# Reading a Binder Interface, One Mutation at a Time

The target is a tail protein from a viral metagenome.

Target sequence: MAVTKLAGQGRQNGYNTCVIADEGTTSAAVDTEGYGITGLLIPTIDTANLTFTVSNLSDGTFYTVKDMDGSTFTITAGTGAFAVGSDDLSPLFGYRFIKVVSSATQSTAAVTFTFTLKG

Starting binder design: NELEKLRQEFKKVEEKDSPENMSPETLMELQDVNHKLMKLFGNEKQRKKLKKAYRAVLEAKSEKDKARAIKRLMKLIEKFMKEAAKEEAKKKHQ

Backbone model:
């Protein structure tokens, strides 16, 4: 679960992943190791709303991330992979451990989410 | 038509990176192809094999094992796309 650094790439050259297992809804925690989040790569999934829980302790309580309005921070995903840039990911900043939560069971295959990081 | 679009997506993955040096972006695109292929075809044996092949990529513990797992997955995708193309061609001549 260590952050993978991309050799020879310069700035913004790291990533880590988490997986929602086949027949699951909630990923294991991705460890950002204190690096800044620059993006999130979202693959094709069985259509769902993605929400996030966070903690600074791997074995601590994970809390649902809210937008500044008090609404749950949510990204809708389905057919078609896409990227989310850092401007839209600011609700996740400052937390070391992040879980991705799907509103629907991912029954077609395990799905891998990639957090791009800068260190 | 859907199958042909998916074949073109797969060819783009093959052209971008080798299994030995596949970027996270290209690997996500490969996962996308695999996911779509599994949804297109109702053959449970094929889906089970594709799921296992992708799981091997996720569980690989070395870069060498990961590259081998990616290579195996890509070969399996190509095989099943060809089988799907044969089945689709048969149905068009009904």
């Amino acid at each position: 679960m260590a952050v993978t650094k991309l050799a020879g790439q310069g700035r913004q050259n790291g990533y880590n992943t988490c997986v929602i297992a086949d027949e699951g809804t909630t990923s294991a925690a991705v460890d950002t190791e204190g690096y800044g989040i620059t993006g999130l790569l979202i693959p094709t999934i069985d259509t769902a709303n993605l929400t996030f829980t966070v903690s600074n302790l791997s074995d601590g309580t994970f809390y649902t991330v809210k937008d500044m309005d008090g609404s749950t921070f949510t990204i809708t995903a389905g057919t078609g992979a896409f990227a989310v840039g850092s401007d839209d990911l600011s609700p996740l900043f400052g937390y070391r451990f992040i879980k991705v939560v799907s509103s629907a069971t991912q029954s077609t295959a395990a799905v891998t989410f990639t957090f791009t990081l800068k260190g | 038509n859907e199958l042909e679009k998916l074949r073109q997506e797969f060819k783009k993955v093959e052209e971008k990176d080798s299994p030995e040096n596949m970027s996270p972006e290209t690997l996500m695109e490969l996962q996308d192809v695999n996911h779509k292929l599994m949804k297109l075809f109702g053959n449970e044996k094929q889906r089970k094999k594709l799921k296992k092949a992708y799981r091997a990529v996720l569980e690989a513990k070395s870069e060498k094992d990961k590259a081998r797992a990616i290579k195996r997955l890509m070969k399996l995708i190509e095989k099943f796309m060809k089988e799907a193309a044969k089945e689709e061609a048969k149905k068009k001549h009904q």

All structures and binding effects described here were computed, not measured in a laboratory.

## 1. D32S

Q: In the starting design, the first parent, D32 sits on helix 2 of the binder. It hydrogen-bonds to the target's T44, at both the backbone and the side chain, and packs against it. What happens when this acid becomes a small, neutral serine?

A: D32S is predicted to boost binding, so it is carried forward. S32 keeps the hydrogen bond to the backbone of T44 but loses the other contacts D32 made there, while the binder's K36 now packs against T44. A likely reason is that a neutral hydroxyl suits uncharged T44 better than a full negative charge does.

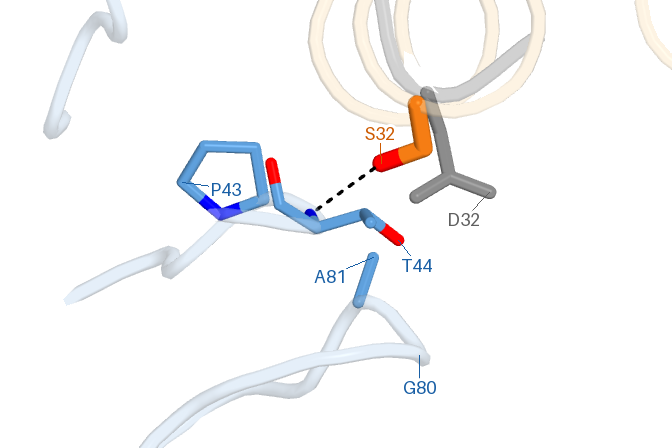
Close-up of D32S, with the old side chain in gray, the new one in orange and target residues including P43 and T44 in blue. Here and below, any dashes link polar atoms that lie close in one sampled model; only those that persist from model to model count as bonds in the text.

## 2. M38I

Q: M38, further along helix 2, rests against the target's A109. Isoleucine is also greasy, but it is branched and less flexible. How does M38I compare with the parent that carries S32?

A: It comes out ahead in the prediction, and I38 joins the parent. The side chain now touches the target's T108 instead of A109, and the binder's K36 gives up its packing on T44. The contact count does not explain the gain. Perhaps the stiffer side chain loses less freedom on binding.

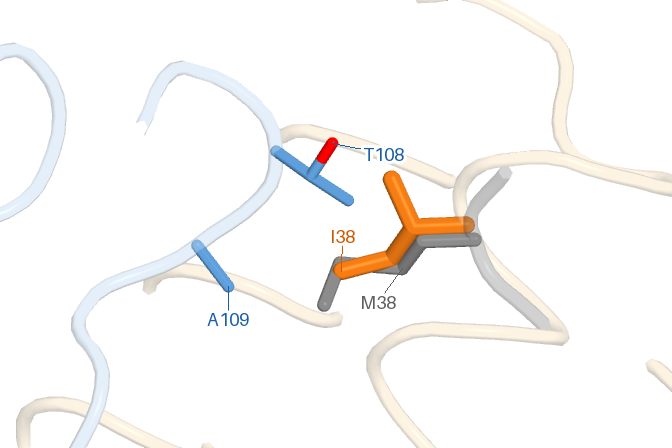
Close-up of M38I beside the target's T108 and A109.

## 3. P24L + L58I

Q: Two mutations arrive together. P24, near the start of helix 2, packs on the target's Y15, and L58, on helix 3, packs on the target's V19. Both replacements are hydrophobic. Does the pair improve on the parent?

A: The pair is inferior by the score, and the parent stays. L24 still meets Y15 and I58 still meets V19, so the direct contacts look intact. The visible loss is next door, where the binder's M28 no longer packs on the target's I42, P43 and A81. That may account for the drop, but the contacts do not show which mutation is responsible.

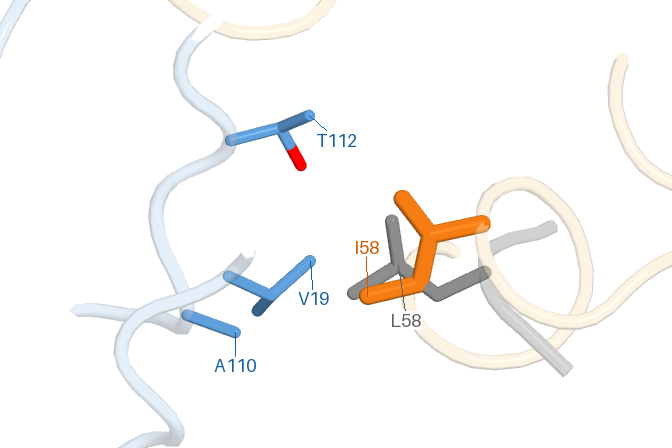
Close-up of L58I near the target's V19, A110 and T112.

## 4. M28R + S32A

Q: M28, on helix 2, lies against the target's L41, I42, P43 and A81. One turn along, S32 hydrogen-bonds to T44. What if the first becomes a long, charged arginine and the second loses its hydroxyl?

A: This candidate falls far behind in the prediction and is dropped. The model cannot place either new side chain with confidence, so no new contacts can be read. Arginine brings charge to a greasy patch and alanine cannot hydrogen-bond through its side chain. Either change could plausibly hurt, and the pair does not separate them.

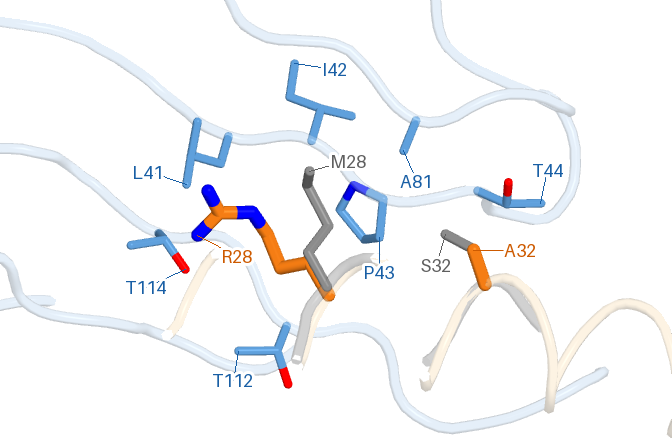
Close-up of M28R + S32A laid onto the earlier design's pose, near target residues including L41, P43 and T44.

## 5. Q31F

Q: Q31, on helix 2, packs on the target's P43 and V111, both hydrophobic. Would a phenylalanine serve better there?

A: Q31F is predicted to diminish binding by a large margin, and the parent keeps Q31. No reliable position emerges for the new ring. Phenylalanine is bulkier than glutamine and has no polar group, so the site may lack room for a ring or may need some polarity. This candidate alone cannot say which.

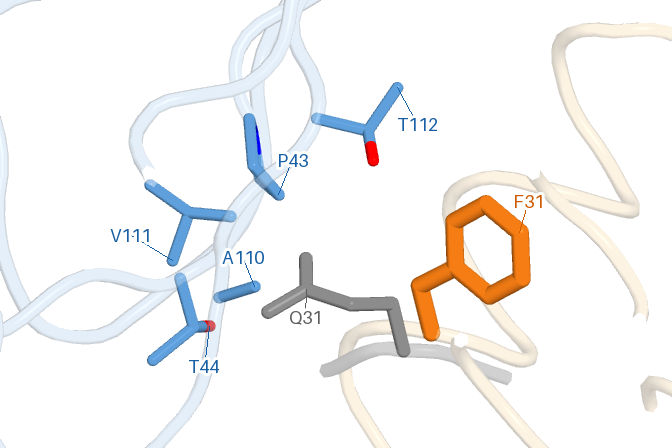
Close-up of Q31F near target residues including P43, V111 and T112.

## 6. M28R + L58Q

Q: Arginine returns at position 28, this time with glutamine replacing L58, the helix 3 residue that packs on the target's V19. How does a candidate with two greasy contacts made polar fare?

A: It is far inferior by the score, and the parent is unchanged. Neither side chain settles into a dependable position. M28 had covered the target's L41, I42, P43 and A81, and L58 had covered V19. Polar groups are poor partners for such surfaces, which fits the result, though the two effects remain tangled.

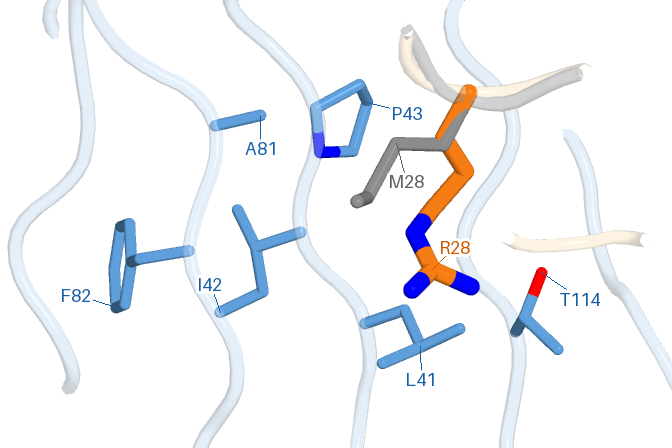
Close-up of M28R laid onto the earlier design's pose, near target residues including L41, I42 and P43.

## 7. M28P

Q: Suppose M28 stays uncharged but becomes proline, a shorter and more rigid residue. Can it still cover the target's L41, I42, P43 and A81?

A: Only in part, and the candidate comes out behind in the prediction. P28 touches P43 alone, and L41, I42 and A81 lose their partner. The binder's S32 gains packing on the target's T44, but that does not make up the difference. Proline is probably too short to span the patch. M28 remains.

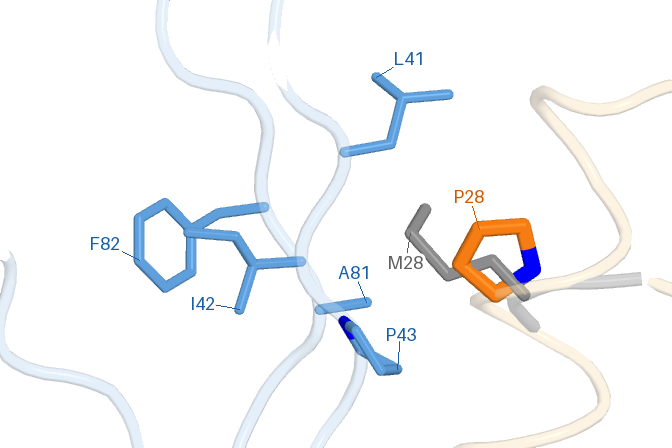
Close-up of M28P near target residues including L41, I42, P43 and A81.

## 8. Q31N

Q: Asparagine carries the same amide group as glutamine on a side chain one carbon shorter. Is Q31N a close enough substitute opposite the target's P43 and V111?

A: By the score it is far inferior, and Q31 stays. The model offers no trustworthy placement for N31. Since the amide is unchanged, the lost length is the likely problem. Alongside Q31F, this suggests that position 31 depends on both reach and polarity.

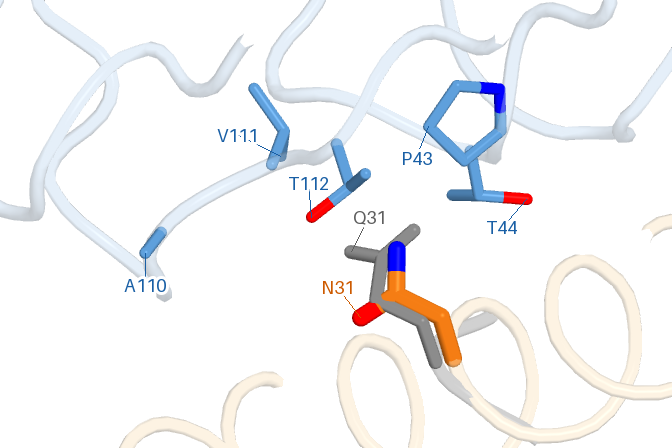
Close-up of Q31N near target residues including P43, V111 and T112.

## 9. K51E

Q: K51, on helix 3, forms a salt bridge with the target's D22, packs on it, and hydrogen-bonds to the backbone of the target's S107. What does reversing its charge do?

A: K51E is predicted to diminish binding strongly, so the parent holds. E51 has no confident position at the interface. A negative side chain cannot form a salt bridge with negative D22 and would be expected to repel it, and the target's E23 lies close by as well.

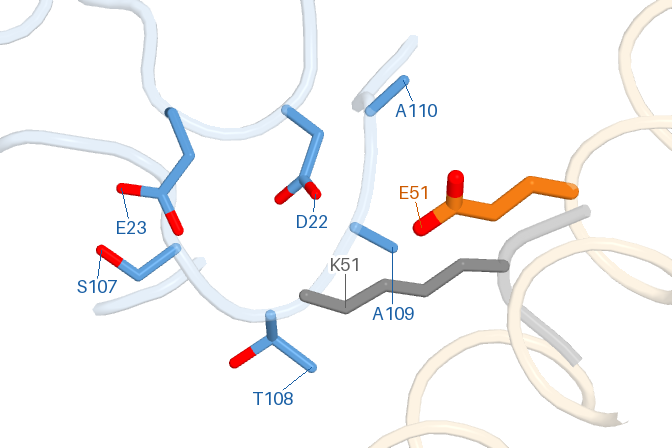
Close-up of K51E near target residues including D22, E23 and S107.

## 10. I38D + K39G

Q: Two neighbors on helix 2 change at once. I38 packs on the target's T108, while K39 packs on T108 and forms a salt bridge with the target's D46. What follows when one gains a negative charge and the other loses its side chain?

A: The candidate lands far behind in the prediction and is set aside. Neither new residue is placed reliably. Aspartate gives up the greasy contact, and glycine has no side chain to pair with D46. Both losses are plausible causes, and nothing here divides the blame.

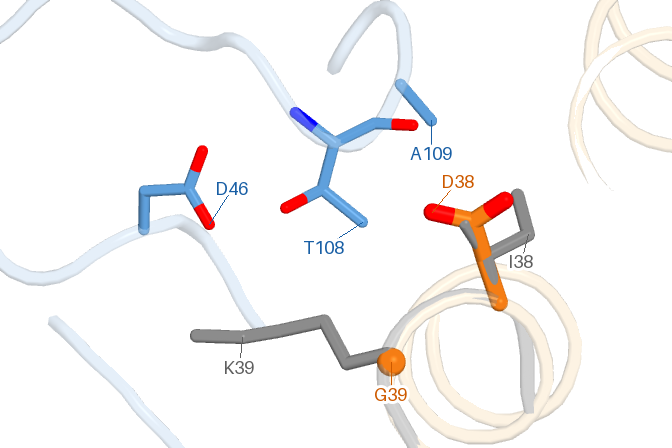
Close-up of I38D + K39G laid onto the earlier design's pose, near the target's D46, T108 and A109.

## 11. P24W + K36N

Q: P24 packs on the aromatic ring of the target's Y15, and K36, also on helix 2, makes only slight contact with the target's T44 and T79. Does a large aromatic at 24, paired with a shorter, neutral residue at 36, beat the parent?

A: No, it is far inferior by the score. The model is unsure where both new side chains go. Tryptophan could in principle stack on Y15, but it is much larger than proline and may not fit. K36 had little contact to lose, yet the paired result cannot clear K36N of a part in the drop.

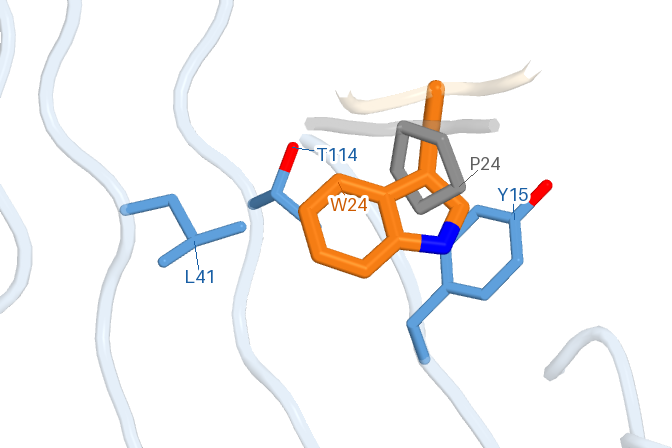
Close-up of P24W near the target's Y15, L41 and T114.

## 12. S32G + Y54D

Q: S32 hydrogen-bonds to the target's T44, at both backbone and side chain. Y54, on helix 3, packs on the target's A110 and hydrogen-bonds to T112. What if the first loses its side chain and the second becomes a small acid?

A: This candidate is predicted to diminish binding, and both parent residues stay. G32 has only a faint contact with T44, and D54 only a faint one with A110. The hydrogen bonds from both positions are gone, and the binder's M28 also loses its packing on I42. The result fits the loss of these contacts, without showing which matters most.

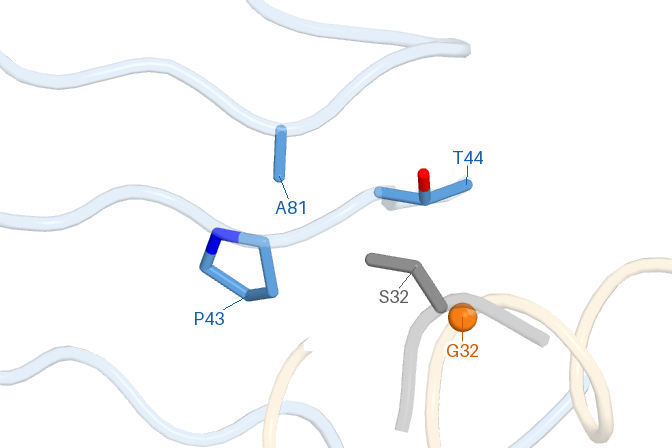
Close-up of S32G near the target's P43, T44 and A81.

## 13. I38M + Y54M

Q: Here I38 reverts to the methionine of the starting design, and Y54 becomes methionine too. Can two flexible, greasy side chains stand in for the parent's pair?

A: The prediction puts this candidate far behind, and the parent is kept. Neither methionine has a confident position. At 54, the ring that packed on the target's A110 and the hydroxyl that can bond to T112 are both removed. That may contribute, but I38M also undoes a change that had helped, so the cause stays shared.

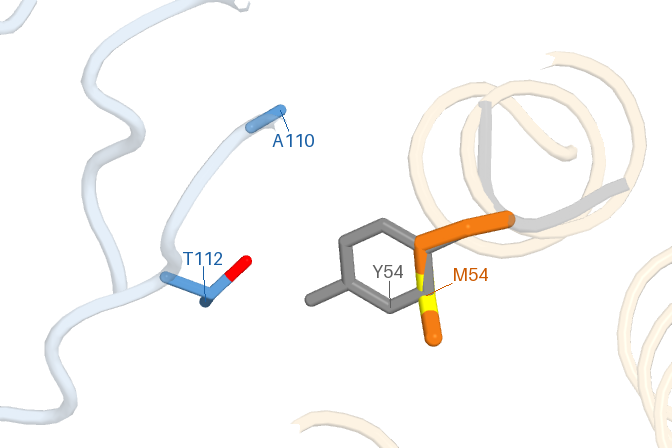
Close-up of Y54M laid onto the earlier design's pose, near the target's A110 and T112.

## 14. M28R

Q: Arginine at 28 has appeared twice, each time with a companion. What does it do alone, against the target's L41, I42, P43 and A81?

A: On its own it is predicted to diminish binding by a large margin. The arginine again has no dependable placement. A positive charge is a poor match for this greasy patch, which likely explains the drop. M28R is therefore enough to sink a candidate, while S32A and L58Q, seen only beside it, remain unjudged.

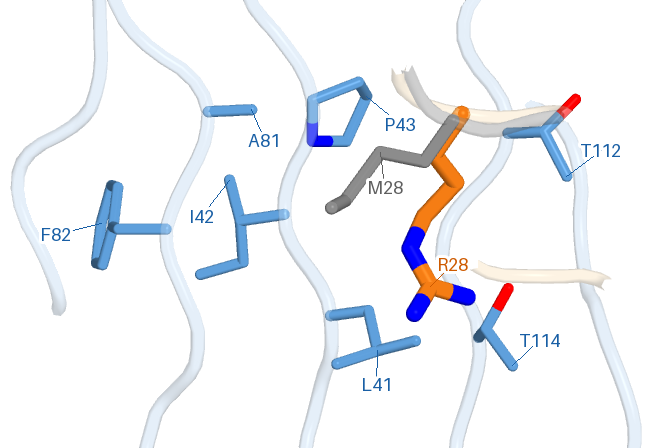
Close-up of M28R laid onto the earlier design's pose, near target residues including L41, I42, P43 and A81.

## 15. H35R

Q: H35, on helix 2, packs on the target's T44, I45 and T108 and hydrogen-bonds to the backbone of D46. Arginine is longer and positively charged, and D46 is negative. Is that a good trade?

A: By the score, H35R is far inferior, and H35 stays. The model finds no convincing position for R35. Charge alone would have suggested a benefit beside D46, so the loss may lie in shape: arginine is longer than histidine and has no aromatic ring.

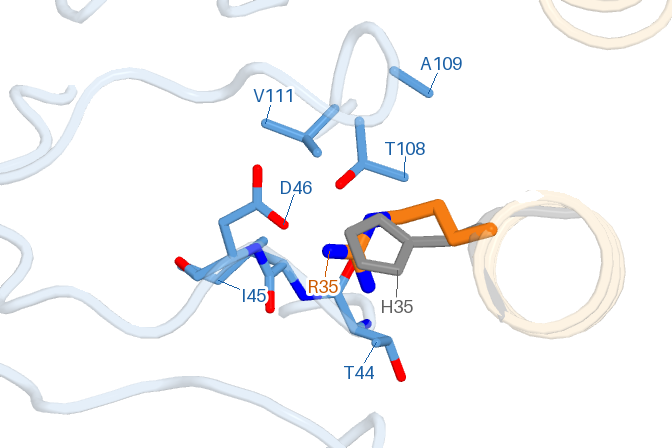
Close-up of H35R laid onto the earlier design's pose, near target residues including T44, I45 and D46.

## 16. L58V

Q: L58 packs on the target's V19 from helix 3. Valine is hydrophobic too, but smaller. Does trimming this side chain alone help or hurt?

A: L58V is predicted to boost binding by a large margin, and V58 enters the parent. It still packs on V19. Elsewhere, the binder's K51 gains packing on the target's T108 and gives up its packing on D22. These small shifts do not fully explain so large a gain, though a smaller side chain may simply fit better against V19.

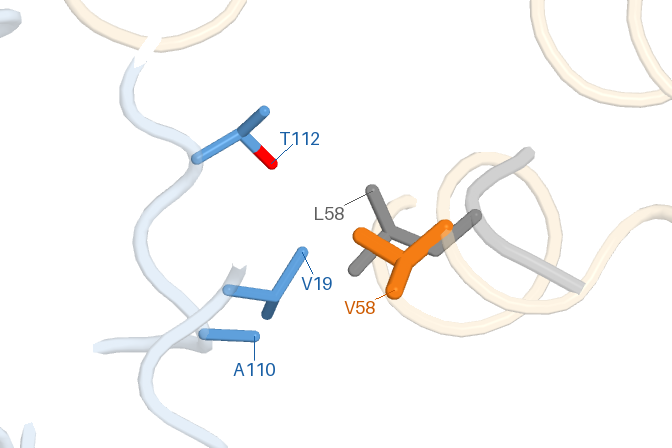
Close-up of L58V near the target's V19, A110 and T112.

## 17. K36E + R55A

Q: K36 makes slight contact with the target's T44 and T79, and R55, on helix 3, has no lasting contact with the target. What happens when the first swaps its positive charge for a negative one and the second is cut back to alanine?

A: The pair comes out ahead in the prediction, and both mutations are carried forward. E36 now packs on T44, a firmer contact than K36 had, while A55 still touches nothing on the target. The new packing may help, but the two changes were never tested apart, so the credit is undivided.

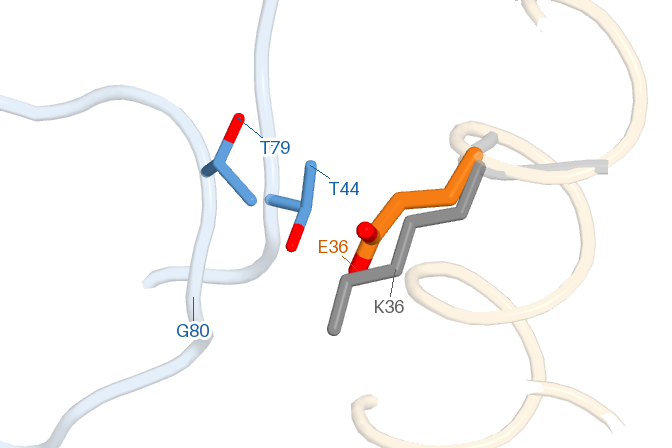
Close-up of K36E near the target's T44, T79 and G80.

## 18. P24L

Q: P24L was seen earlier beside L58I. Now it stands alone on the newer parent. L24 could offer the target's Y15 a larger greasy surface, so does it?

A: It does, reaching both Y15 and the target's T114, yet the candidate is far inferior by the score. Around it, the binder's E25 loses its packing on L41, and S32 gains a hydrogen bond to the side chain of T44 but loses its packing there. These mixed changes do not account for the size of the drop. P24 stays.

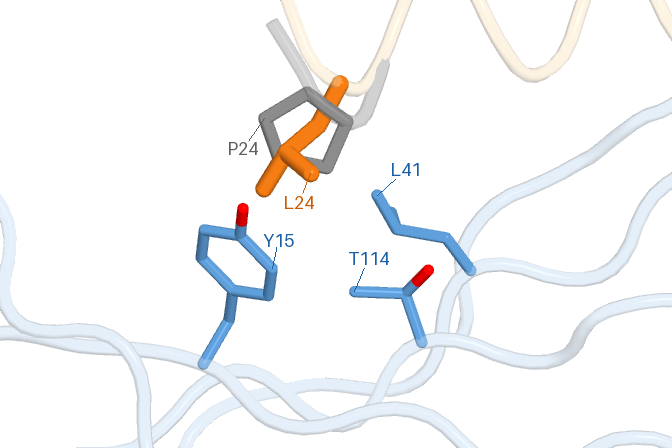
Close-up of P24L near the target's Y15, L41 and T114.

## 19. H35W

Q: In the current parent, H35 packs on the target's T44, I45, D46 and T108, and hydrogen-bonds to D46 at both backbone and side chain. Tryptophan keeps an aromatic ring and adds bulk. Is that enough?

A: H35W is predicted to diminish binding, so the parent stands. W35 packs on the same four target residues but makes neither hydrogen bond to D46. The binder's S32 also loses its hydrogen bond to the backbone of T44 and its packing there. The likely lesson is that packing alone does not replace histidine's polar contacts.

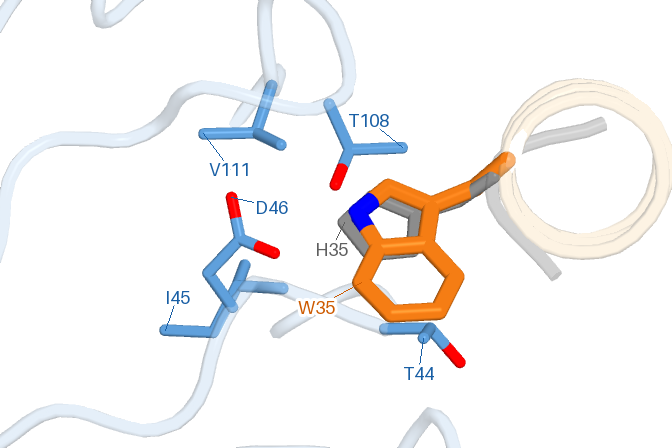
Close-up of H35W near target residues including T44, I45, D46 and T108.

## The best design

The overall best is the parent left standing after H35W. It carries D32S, M38I, L58V, K36E and R55A, and is predicted to bind far better than the starting design.

Final design: NELEKLRQEFKKVEEKDSPENMSPETLMELQSVNHELIKLFGNEKQRKKLKKAYAAVVEAKSEKDKARAIKRLMKLIEKFMKEAAKEEAKKKHQ

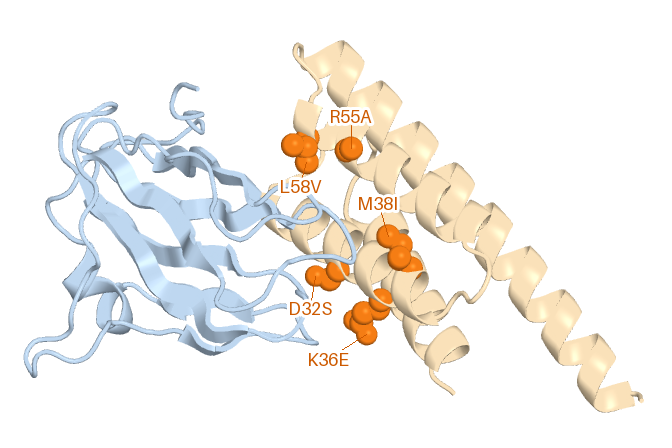
The whole final complex, with the target in pale blue, the binder in pale orange and the side chains that differ from the start as orange spheres.

## What this target wants from a binder

The predictions favor a greasy center with polar contacts around it. At position 28, they favor a long, uncharged side chain that covers the target's L41, I42, P43 and A81. Methionine does this, proline falls short, and arginine does badly even alone.

Position 31 favors glutamine in particular. Both a shorter amide and an aromatic ring fare far worse, so length and polarity both seem to count. Position 35 favors histidine, which combines packing with hydrogen bonds to D46. Tryptophan keeps only the packing, and arginine does worse still.

Near T44, a small neutral serine at 32 beats aspartate. Removing its hydroxyl was tried only alongside other mutations, so the cost of that is unsettled. Glutamate at 36 came in with R55A, and its own share of the gain is unknown.

On helix 3, position 51 favors a positive charge facing the target's D22, and a negative one should be avoided. Position 58 favors compact valine against V19; isoleucine and glutamine were never tested there alone. Tyrosine at 54 packs on A110 and hydrogen-bonds to T112, and both candidates that replaced it did worse, though each carried a second mutation.

At 38, isoleucine is favored over methionine. Aspartate there appeared only with K39G, so neither can be blamed separately, but keeping a greasy residue at 38 and lysine at 39 is the safer reading. Position 24 favors proline against Y15. Leucine alone does far worse despite touching more of the target, a reminder that added contacts do not guarantee a better prediction.